# Mutating an antibody Fv against a Paenibacillaceae nuclease-domain protein

The surface this antibody covers is a short helix with its neighbouring loops and strands, where charged and polar side chains mix with aromatic rings and prolines. It belongs to a Phage-Barnase-EndoU-ColicinE5/D-RelE like nuclease 3 domain-containing protein from Paenibacillaceae, possibly represented here by a single domain.

Target sequence: MPEKIGIIKTKEIQHLGLTVPVGTPIFIGDQNREHMRDQHPEDYRNYGHYLNEIIAQPDYVAKHPKDGSIQYIKEYGSPEDRVLVAVRMTAKGTFFARTLFVMSKEKWTSYSENEYLFPYI

Starting Fv: VH: EVQLVQSGAEVKKPGESLKISCKGSGYPFTSHNIGWVRQMPGKGLEWMGMIDPYFSVTRYSPSFQGQVTISADKSITTAYLQWSSLKASDTAMYYCARSRLGGRGGGLTPWGQGTLVTVSS VL: DIVMTQTPLSSPVTLGQPASISCRSSQSLLFSDGNNLLSWLQQRPGQPPRLLIYKASTRASGVPDRFSGSGAGTDFTLKISRVEAEDVGVYYCMQSLQTPITFGGGTKVEIK

A model of the two together, with the target as the first chain:
């Protein structure tokens, strides 16, 4: 059974122009966690236990320019790792966290210089 | 040293196609946008659009949407500006410029040396 | 689109005297991080544009300290404290708060 790990909140709705209601649940299932572990095993080992925190209290939100996923980004450590959790809507309209990784400098720069990414204020 | 080197001057007739290039070196190519700026003879600067080479996402000024195509080939660190059918009014200097690192609003630097395009009967 | 309006269009200046260029935007350029996303470019005759100032007041690398930028919101100023012969050219303000990126009409600085 998928676990509820957060909700879609006012700030990301406003910044990203989302059409879903405040409080729309975000889930994670075993297949999602396996995907995160398989795709970015070191990042998942280091940051996988922060999934709820990253969604609840991100430092930034973004909308992926190609697939439209909601992306929650939180800074950890010194120097900072920018940990991204990607949330995608299924065909049935349910939101799942699918991806967790540390952003490369290149991805950060692209998001920062374009209108993809917003401070969570 | 960060450099943008543009292809050489072009003399064309109305109706001909053209693709001009902007090769970046000295920096991670996918970490920055490349913008294209037109300067008509004796006139000011006009932003035509830009490409995010990390995601291959383009944005166009409304004045140039549908008039030109912006693209990039990240394997050779090169951005392109192309016309399918040139007009005499396309006679101008065309610059590429790189977005500066860190947050949006870092300006455009460096600039390429420019490509003069002359379109006449 | 954000409209950028520069004044004056032409600024003839005696060598060694100051010059001041104004730029106004049709809306605030203040971004949520506290920076004003306004840049100044210099274009010397026959050359590509060159970045002078970004984020309203930060000098780009290699730009002499006689160039300074100030202002916030919708009103910005570029000052050259003592104009030199090499400062002849056209100066543009540029906003990068949102696409399309837009430029002012330019101010020609020339020696009288």
């Amino acid at each position: 059974m998928p676990e509820k790990i957060g909700i879609i909140k006012t700030k990301e709705i406003q910044h990203l122009g989302l059409t879903v209601p405040v409080g729309t649940p975000i889930f994670i299932g075993d297949q999602n966690r396996e995907h995160m572990r398989d795709q970015h095993p070191e990042d998942y080992r280091n940051y996988g236990h922060y999934l709820n925190e990253i969604i609840a209290q991100p430092d930034y939100v973004a909308k992926h320019p190609k697939d439209g996923s909601i992306q929650y980004i939180k800074e950890y450590g010194s120097p900072e790792d920018r940990v991204l959790v990607a949330v995608r809507m299924t065909a049935k309209g349910t939101f799942f966290a699918r991806t967790l990784f540390v952003m490369s400098k290149e991805k950060w720069t692209s998001y920062s210089e374009n209108e993809y990414l917003f401070p969570y204020i | 040293e960060v450099q943008l080197v543009q292809s050489g001057a072009e003399v064309k007739k109305p109706g001909e196609s053209l693709k001009i290039s902007c090769k970046g070196s000295g920096y991670p190519f996918t970490s920055h946008n490349i913008g294209w700026v037109r300067q008509m003879p004796g006139k000011g600067l006009e932003w035509m659009g830009m490409i995010d080479p990390y995601f291959s996402v383009t944005r166009y000024s409304p004045s140039f949407q549908g008039q030109v195509t912006i693209s990039a080939d990240k394997s050779i660190t090169t951005a392109y500006l192309q016309w399918s059918s040139l007009k005499a009014s396309d006679t101008a200097m065309y610059y590429c410029a790189r977005s500066r690192l860190g947050g949006r609003g870092g300006g455009l630097t460096p600039w390429g040396q420019g490509t003069l395009v002359t379109v006449s009967s | 689109d954000i409209v950028m309006t520069q004044t004056p269009l032409s600024s003839p200046v005696t060598l060694g005297q100051p010059a001041s260029i104004s730029c106004r935007s049709s809306q605030s350029l203040l971004f949520s991080d506290g920076n004003n996303l306004l840049s100044w470019l210099q274009q010397r005759p026959g050359q590509p544009p060159r970045l002078l100032i970004y984020k309203a007041s930060t000098r780009a690398s290699g730009v002499p300290d006689r160039f300074s930028g100030s202002g916030a919101g919708t009103d910005f100023t570029l000052k050259i404290s003592r104009v030199e012969a090499e400062d002849v050219g056209v100066y543009y303000c540029m906003q990068s708060l949102q696409t399309p990126i837009t430029f002012g009409g330019g101010t020609k600085v020339e020696i009288k």

All structures and binding effects described here are computed, and none is measured in a laboratory. Antibody residues are marked VH or VL, and unmarked residues belong to the target. Numbering runs sequentially along each chain and follows no antibody scheme. Each mutant is made from, and compared with, the best design so far, called the template.

## VL D33W

VL D33, in CDR-L1, makes no steady contact with the target. What happens when it becomes tryptophan?

Result: Predicted affinity falls, and the starting design remains the template. The mutant cannot be placed reliably on the target, so no contacts explain the drop.

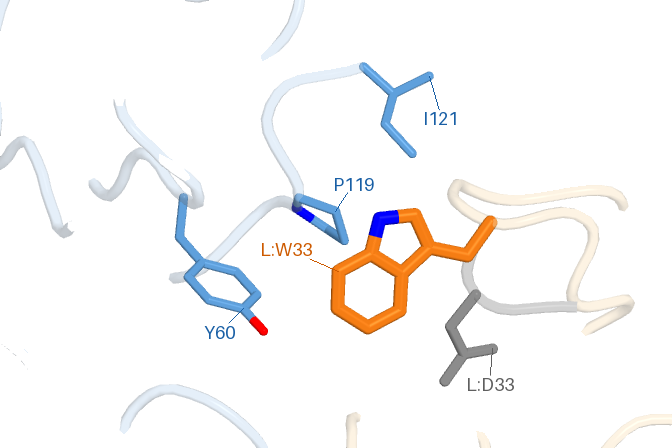
VL D33W near Y60, P119 and I121, with the old side chain gray, the new one orange and target residues blue. These views use one predicted model apiece and draw its polar contacts as dashes; the text counts only contacts that most of the models share.

## VH S31R / VL S32D

VH S31 in CDR-H1 rests against E106 and T109, while VL S32 grazes P119 and I121. How do arginine and aspartate fare in their places?

Result: The mutant scores far below the template and has no dependable pose. Arginine may crowd the helix, or aspartate may suit its nonpolar neighbours poorly, but the effects cannot be separated.

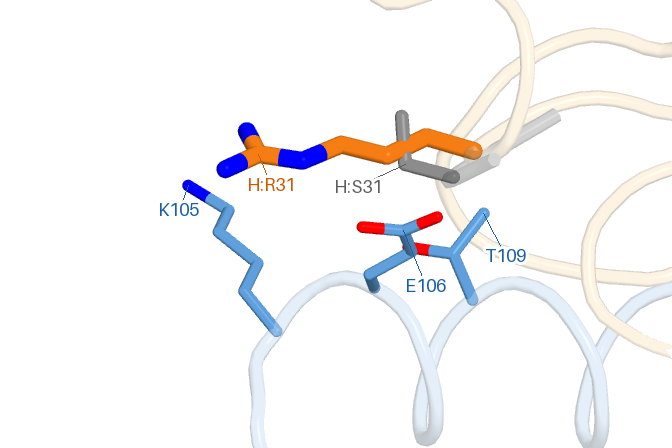
VH S31R with K105, E106 and T109.

## VH N33H / VL F31M

VH N33 in CDR-H1 hydrogen-bonds to N114, and VL F31 brushes P119. What follows from changing them to histidine and methionine?

Result: The modelled interaction gets much weaker, and the template stays. The binding geometry is uncertain, though histidine may be unable to reproduce the smaller amide's hydrogen bond.

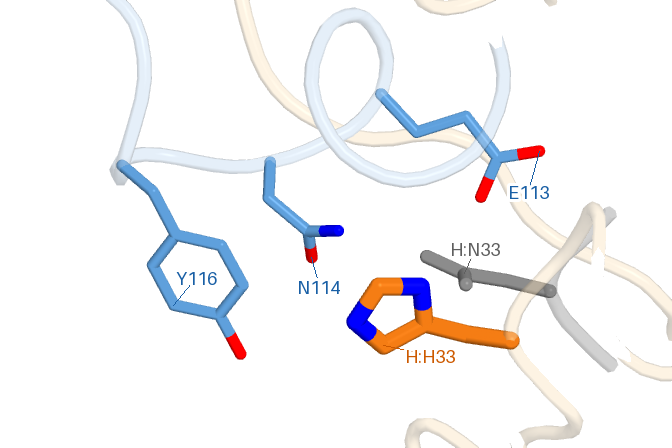
VH N33H with E113, N114 and Y116.

## VH R104H

VH R104, in CDR-H3, forms a backbone-to-backbone hydrogen bond with S112. Does histidine here make a difference?

Result: The predicted effect is negative, so arginine is kept. No trustworthy pose emerges, and a backbone bond alone does not explain why the side chain matters.

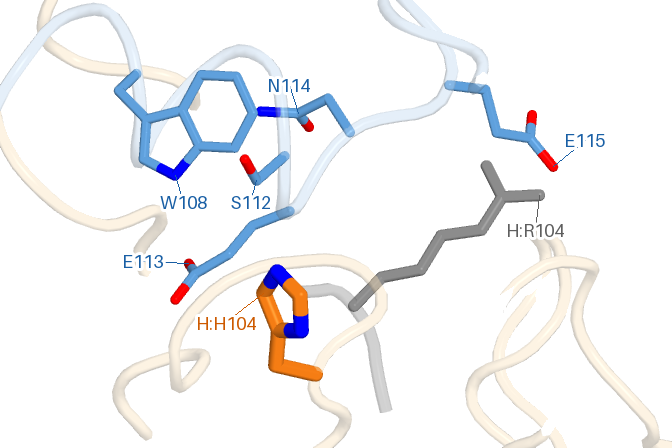
VH R104H laid onto the template's pose, with W108, S112, E113, N114 and E115.

## VH F55Q/R104H

VH F55 in CDR-H2 lies against H64, P65, K107, Y111 and Y116, and VH R104 bonds to the S112 backbone. What does pairing glutamine at the first site with histidine at the second do?

Result: Predicted affinity falls sharply, and the mutant, which lacks a reliable pose, is dropped. The loss exceeds that of VH R104H alone, suggesting that polar glutamine is a poor substitute for the ring in this largely aromatic patch.

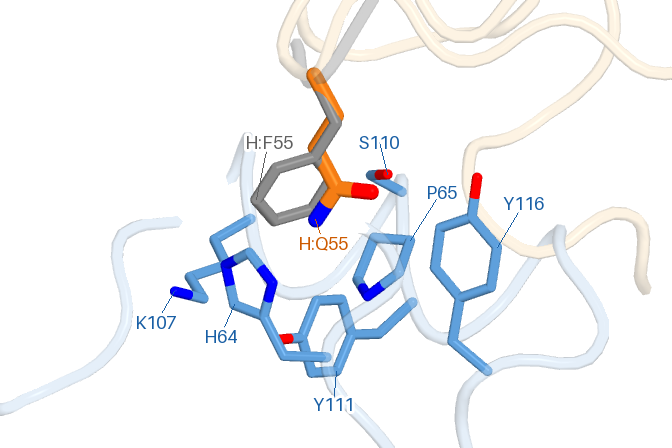
VH F55Q laid onto the template's pose, with H64, P65, Y111 and Y116 among the residues drawn.

## VH G103I / VL D33W

VH G103 in CDR-H3 only skims S112 and E113, and VL D33 has no lasting partner. How does the design respond to isoleucine and tryptophan at these sites?

Result: The modelled interaction gets much stronger, and this mutant becomes the template. VH I103 packs against W108, S112, L117 and P119, while VL W33 covers Y60 and P119. VH R104 gains a salt bridge to E113 and further contact with S112, and VH P28 leaves E106.

The new side chains appear to share a hydrophobic patch around P119. Since the tryptophan alone is unfavourable, the isoleucine probably establishes an arrangement in which the ring becomes useful.

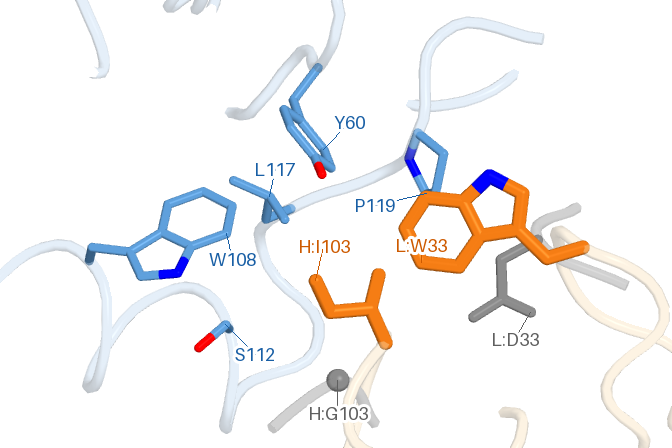
VH G103I / VL D33W with Y60, W108, S112, L117 and P119, the old binder laid onto the new pose.

## VL W33V

VL W33 now sits against Y60 and P119. What is the effect of valine, a smaller hydrophobic residue?

Result: This mutant scores far below the template, so tryptophan stays. Valine makes no steady contact and VL S32 loses P119, although VH I103 picks up Y60. The position seems to need the reach and broad face of the indole ring.

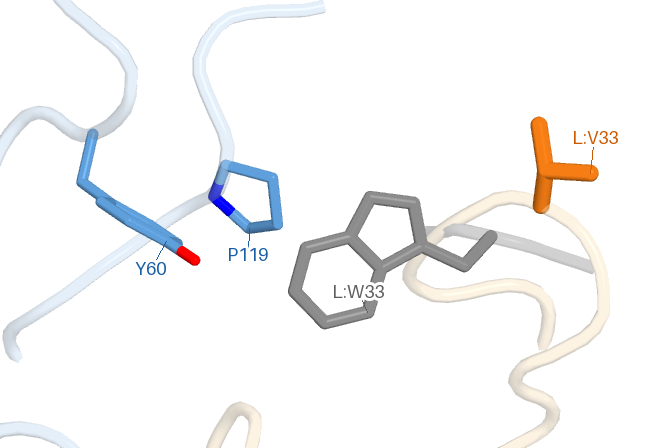
VL W33V with Y60 and P119.

## VH H32Y

VH H32, in CDR-H1, touches E113 and hydrogen-bonds to it. How does tyrosine compare?

Result: Predicted affinity rises, and the mutation joins the template. VH Y32 gives up the hydrogen bond but lies against both T109 and E113. Wider coverage of the helix plausibly outweighs the lost bond.

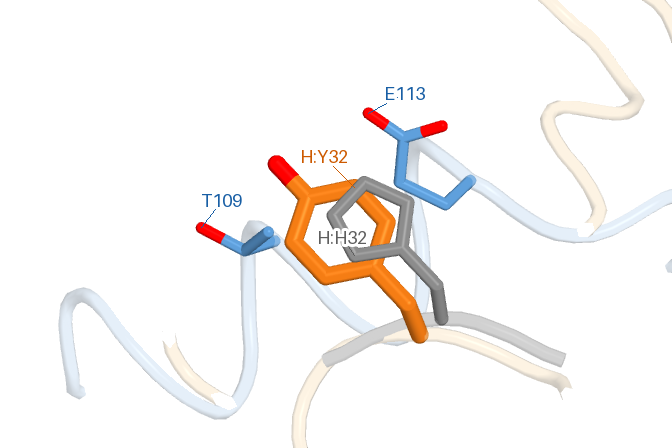
VH H32Y with T109 and E113.

## VH Y32R/F55Y

VH Y32 contacts T109 and E113. VH F55 rests on H64, P65 and Y111, with a backbone hydrogen bond to K66. What if they become arginine and tyrosine?

Result: The predicted effect is strongly negative, and neither mutation is kept. VH R32 forms a salt bridge with E113 but leaves T109, while VH Y55 hydrogen-bonds to K107. VH S31 also loses T109, and VH L101 loses its packing with N114. The new polar bonds may not repay the lost packing and the cost of shedding water, though either mutation could be responsible.

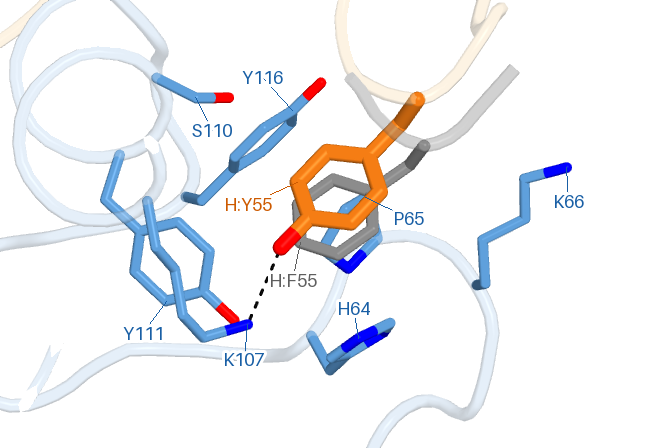
VH F55Y with nearby residues including H64, P65, K66, K107 and Y111.

## VH Y54N

VH Y54, in CDR-H2, lies along E106, K107 and S110. What does asparagine do there?

Result: The modelled interaction gets far weaker, and tyrosine is retained. The mutant's placement is unresolved, but a short amide probably cannot cover the helix as the ring does.

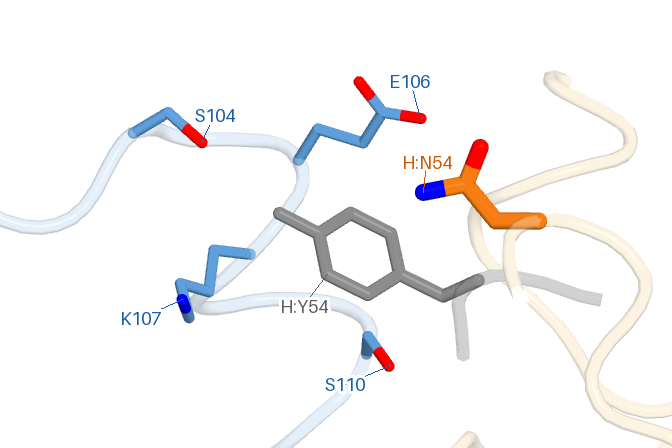
VH Y54N laid onto the template's pose, with S104, E106, K107 and S110.

## VH G102R / VL F31P

VH G102 in CDR-H3 lightly touches N114 and E115, and VL F31 packs against F118 and P119. How do arginine and proline change things?

Result: Predicted affinity falls steeply, leaving the template unchanged. VH R102 reaches E113, N114 and E115, but VL P31 has no steady contact. VH Y32 loses E113, and VH L101 trades its backbone pairing with E113 for a different hydrogen bond. Lost aromatic packing and a disturbed CDR-H3 are both plausible causes.

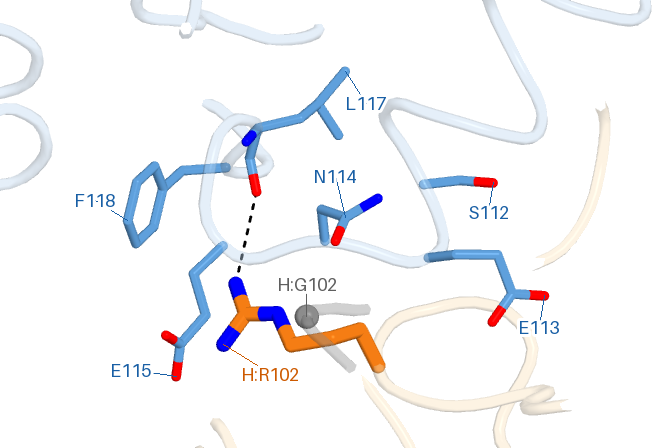
VH G102R with S112, E113, N114, E115, L117 and F118.

## VH D52S/S99A

VH D52 in CDR-H2 makes only glancing contact with S110, N114 and Y116, as VH S99 in CDR-H3 does with E113. What comes of trimming them to serine and alanine?

Result: The mutant scores above the template and replaces it. VH S52 hydrogen-bonds to N114, while VH A99 still hardly meets E113. VH S31 gains a hydrogen bond to S110 and VH N33 gains one to the E113 backbone, although VH F55 loses its bond to K66. A small neutral residue at VH 52 may let the loops settle against the helix, but neither mutation is tested alone.

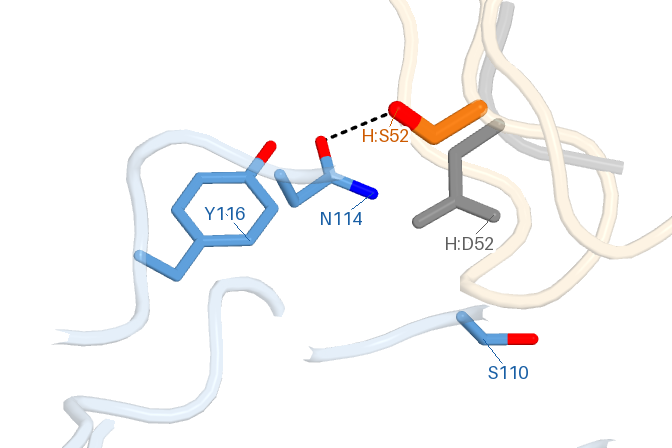
VH D52S with S110, N114 and Y116.

## VH S31T/Y54N

VH S31 hydrogen-bonds to S110 and the E106 backbone and touches T109, while VH Y54 covers E106, K107 and S110. How does the combination of threonine and asparagine perform?

Result: The predicted effect is large and negative, so the template stands. No credible pose is found. VH Y54N, already costly alone, could account for the loss, which leaves the effect of threonine unknown.

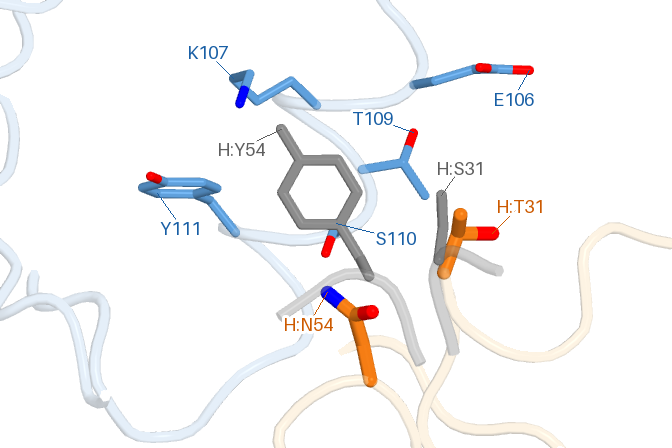
VH S31T/Y54N with E106, K107, T109, S110 and Y111.

## VH Y32K/R104W

VH Y32 rests on T109 and E113, and VH R104 hydrogen-bonds to S112 and forms a salt bridge with E113. What happens with lysine and tryptophan in their places?

Result: The modelled interaction gets weaker, and the pair is set aside. VH W104 keeps the S112 bond, and VH K32 makes its own salt bridge to E113. VH R59 gains contacts with N114 and E115, but VH S31 loses its hydrogen bonds and VH L101 leaves E115. Moving the positive charge may shift the fit along the helix, though each mutation's share is unclear.

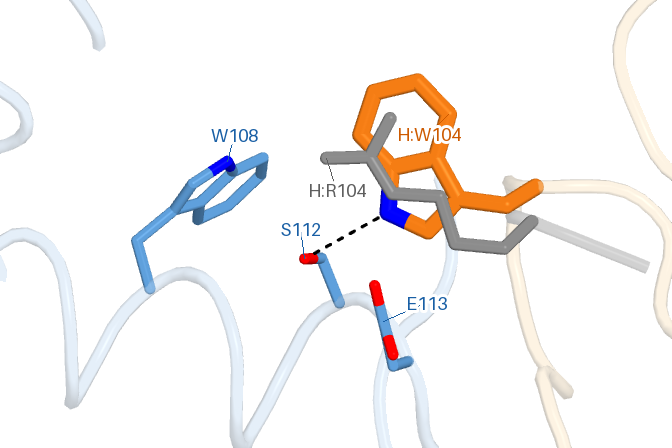
VH R104W with W108, S112 and E113.

## VH R59P

VH R59, in CDR-H2, forms a salt bridge with E115 and a hydrogen bond with Y116. What is the consequence of proline?

Result: Predicted affinity falls a long way, and arginine remains. Proline has no stable contact, and the hydrogen bonds from VH N33 to E113 and from VH S52 to N114 disappear, as does the packing of VH Y54 against E106. Besides removing the charge, proline may distort the backbone supporting these neighbours.

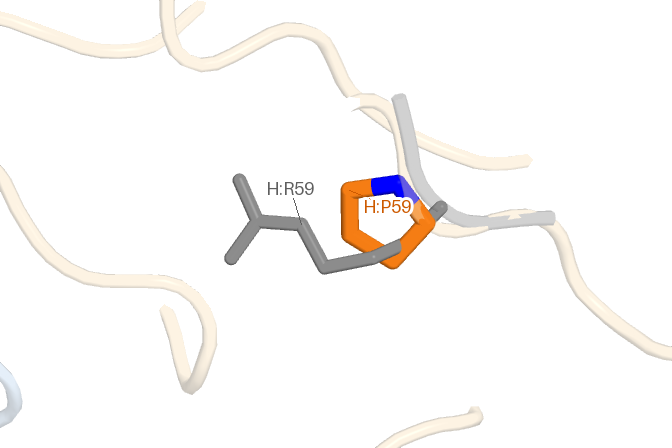
VH R59P, the old binder laid onto the new pose, with no target residue near enough to draw.

## VH F55L

VH F55 now sits among H64, P65, S110, Y111, N114 and Y116. How does leucine, nonpolar but without a ring, compare?

Result: The mutant scores far below the template and is not kept. Its pose is too uncertain to read contacts from, but the site probably wants a flat aromatic shape as well as hydrophobicity.

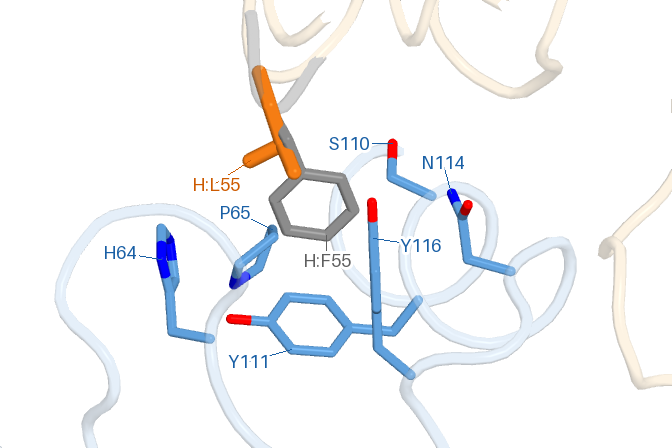
VH F55L laid onto the template's pose, with H64, P65, S110, Y111, N114 and Y116.

## VH H32Y/D52S/S99A/G103I with VL D33W

The best design overall carries these mutations, and its predicted affinity is far above that of the start. Its interface is modelled with confidence.

Final Fv: VH: EVQLVQSGAEVKKPGESLKISCKGSGYPFTSYNIGWVRQMPGKGLEWMGMISPYFSVTRYSPSFQGQVTISADKSITTAYLQWSSLKASDTAMYYCARARLGIRGGGLTPWGQGTLVTVSS VL: DIVMTQTPLSSPVTLGQPASISCRSSQSLLFSWGNNLLSWLQQRPGQPPRLLIYKASTRASGVPDRFSGSGAGTDFTLKISRVEAEDVGVYYCMQSLQTPITFGGGTKVEIK

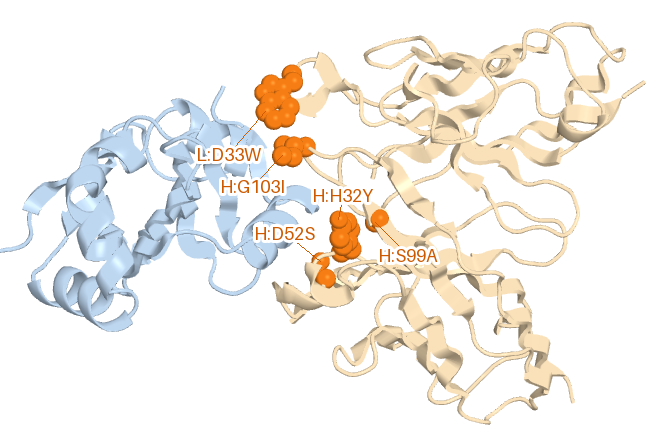
The whole final complex, with the target pale blue, the binder pale orange and side chains that differ from the start as orange spheres.

What does this target want from a binder? The predictions favour hydrophobic cover around P119, with isoleucine at VH 103 reaching W108 and L117, tryptophan at VL 33 against Y60, and VL F31 beside F118. They also favour aromatic rings along the helix: tyrosine at VH 32 and VH 54, and phenylalanine at VH 55 among P65, Y111 and Y116.

For the polar part of the site, the preferred design uses small, neutral hydrogen-bonding residues, with VH S31 near S110 and VH N33 and VH S52 near N114. Arginines meet the acids, VH R59 pairing with E115 and both VH R100 and VH R104 with E113.

The predictions argue against shrinking the rings at VH 54, VH 55 or VL 33, and against proline at VH 59 or histidine at VH 104. Mutants that place a positive charge at VH 31, VH 32 or VH 102 also score lower, though each carries a second mutation. A new salt bridge is no guarantee of a predicted gain when neighbouring contacts are lost along the way.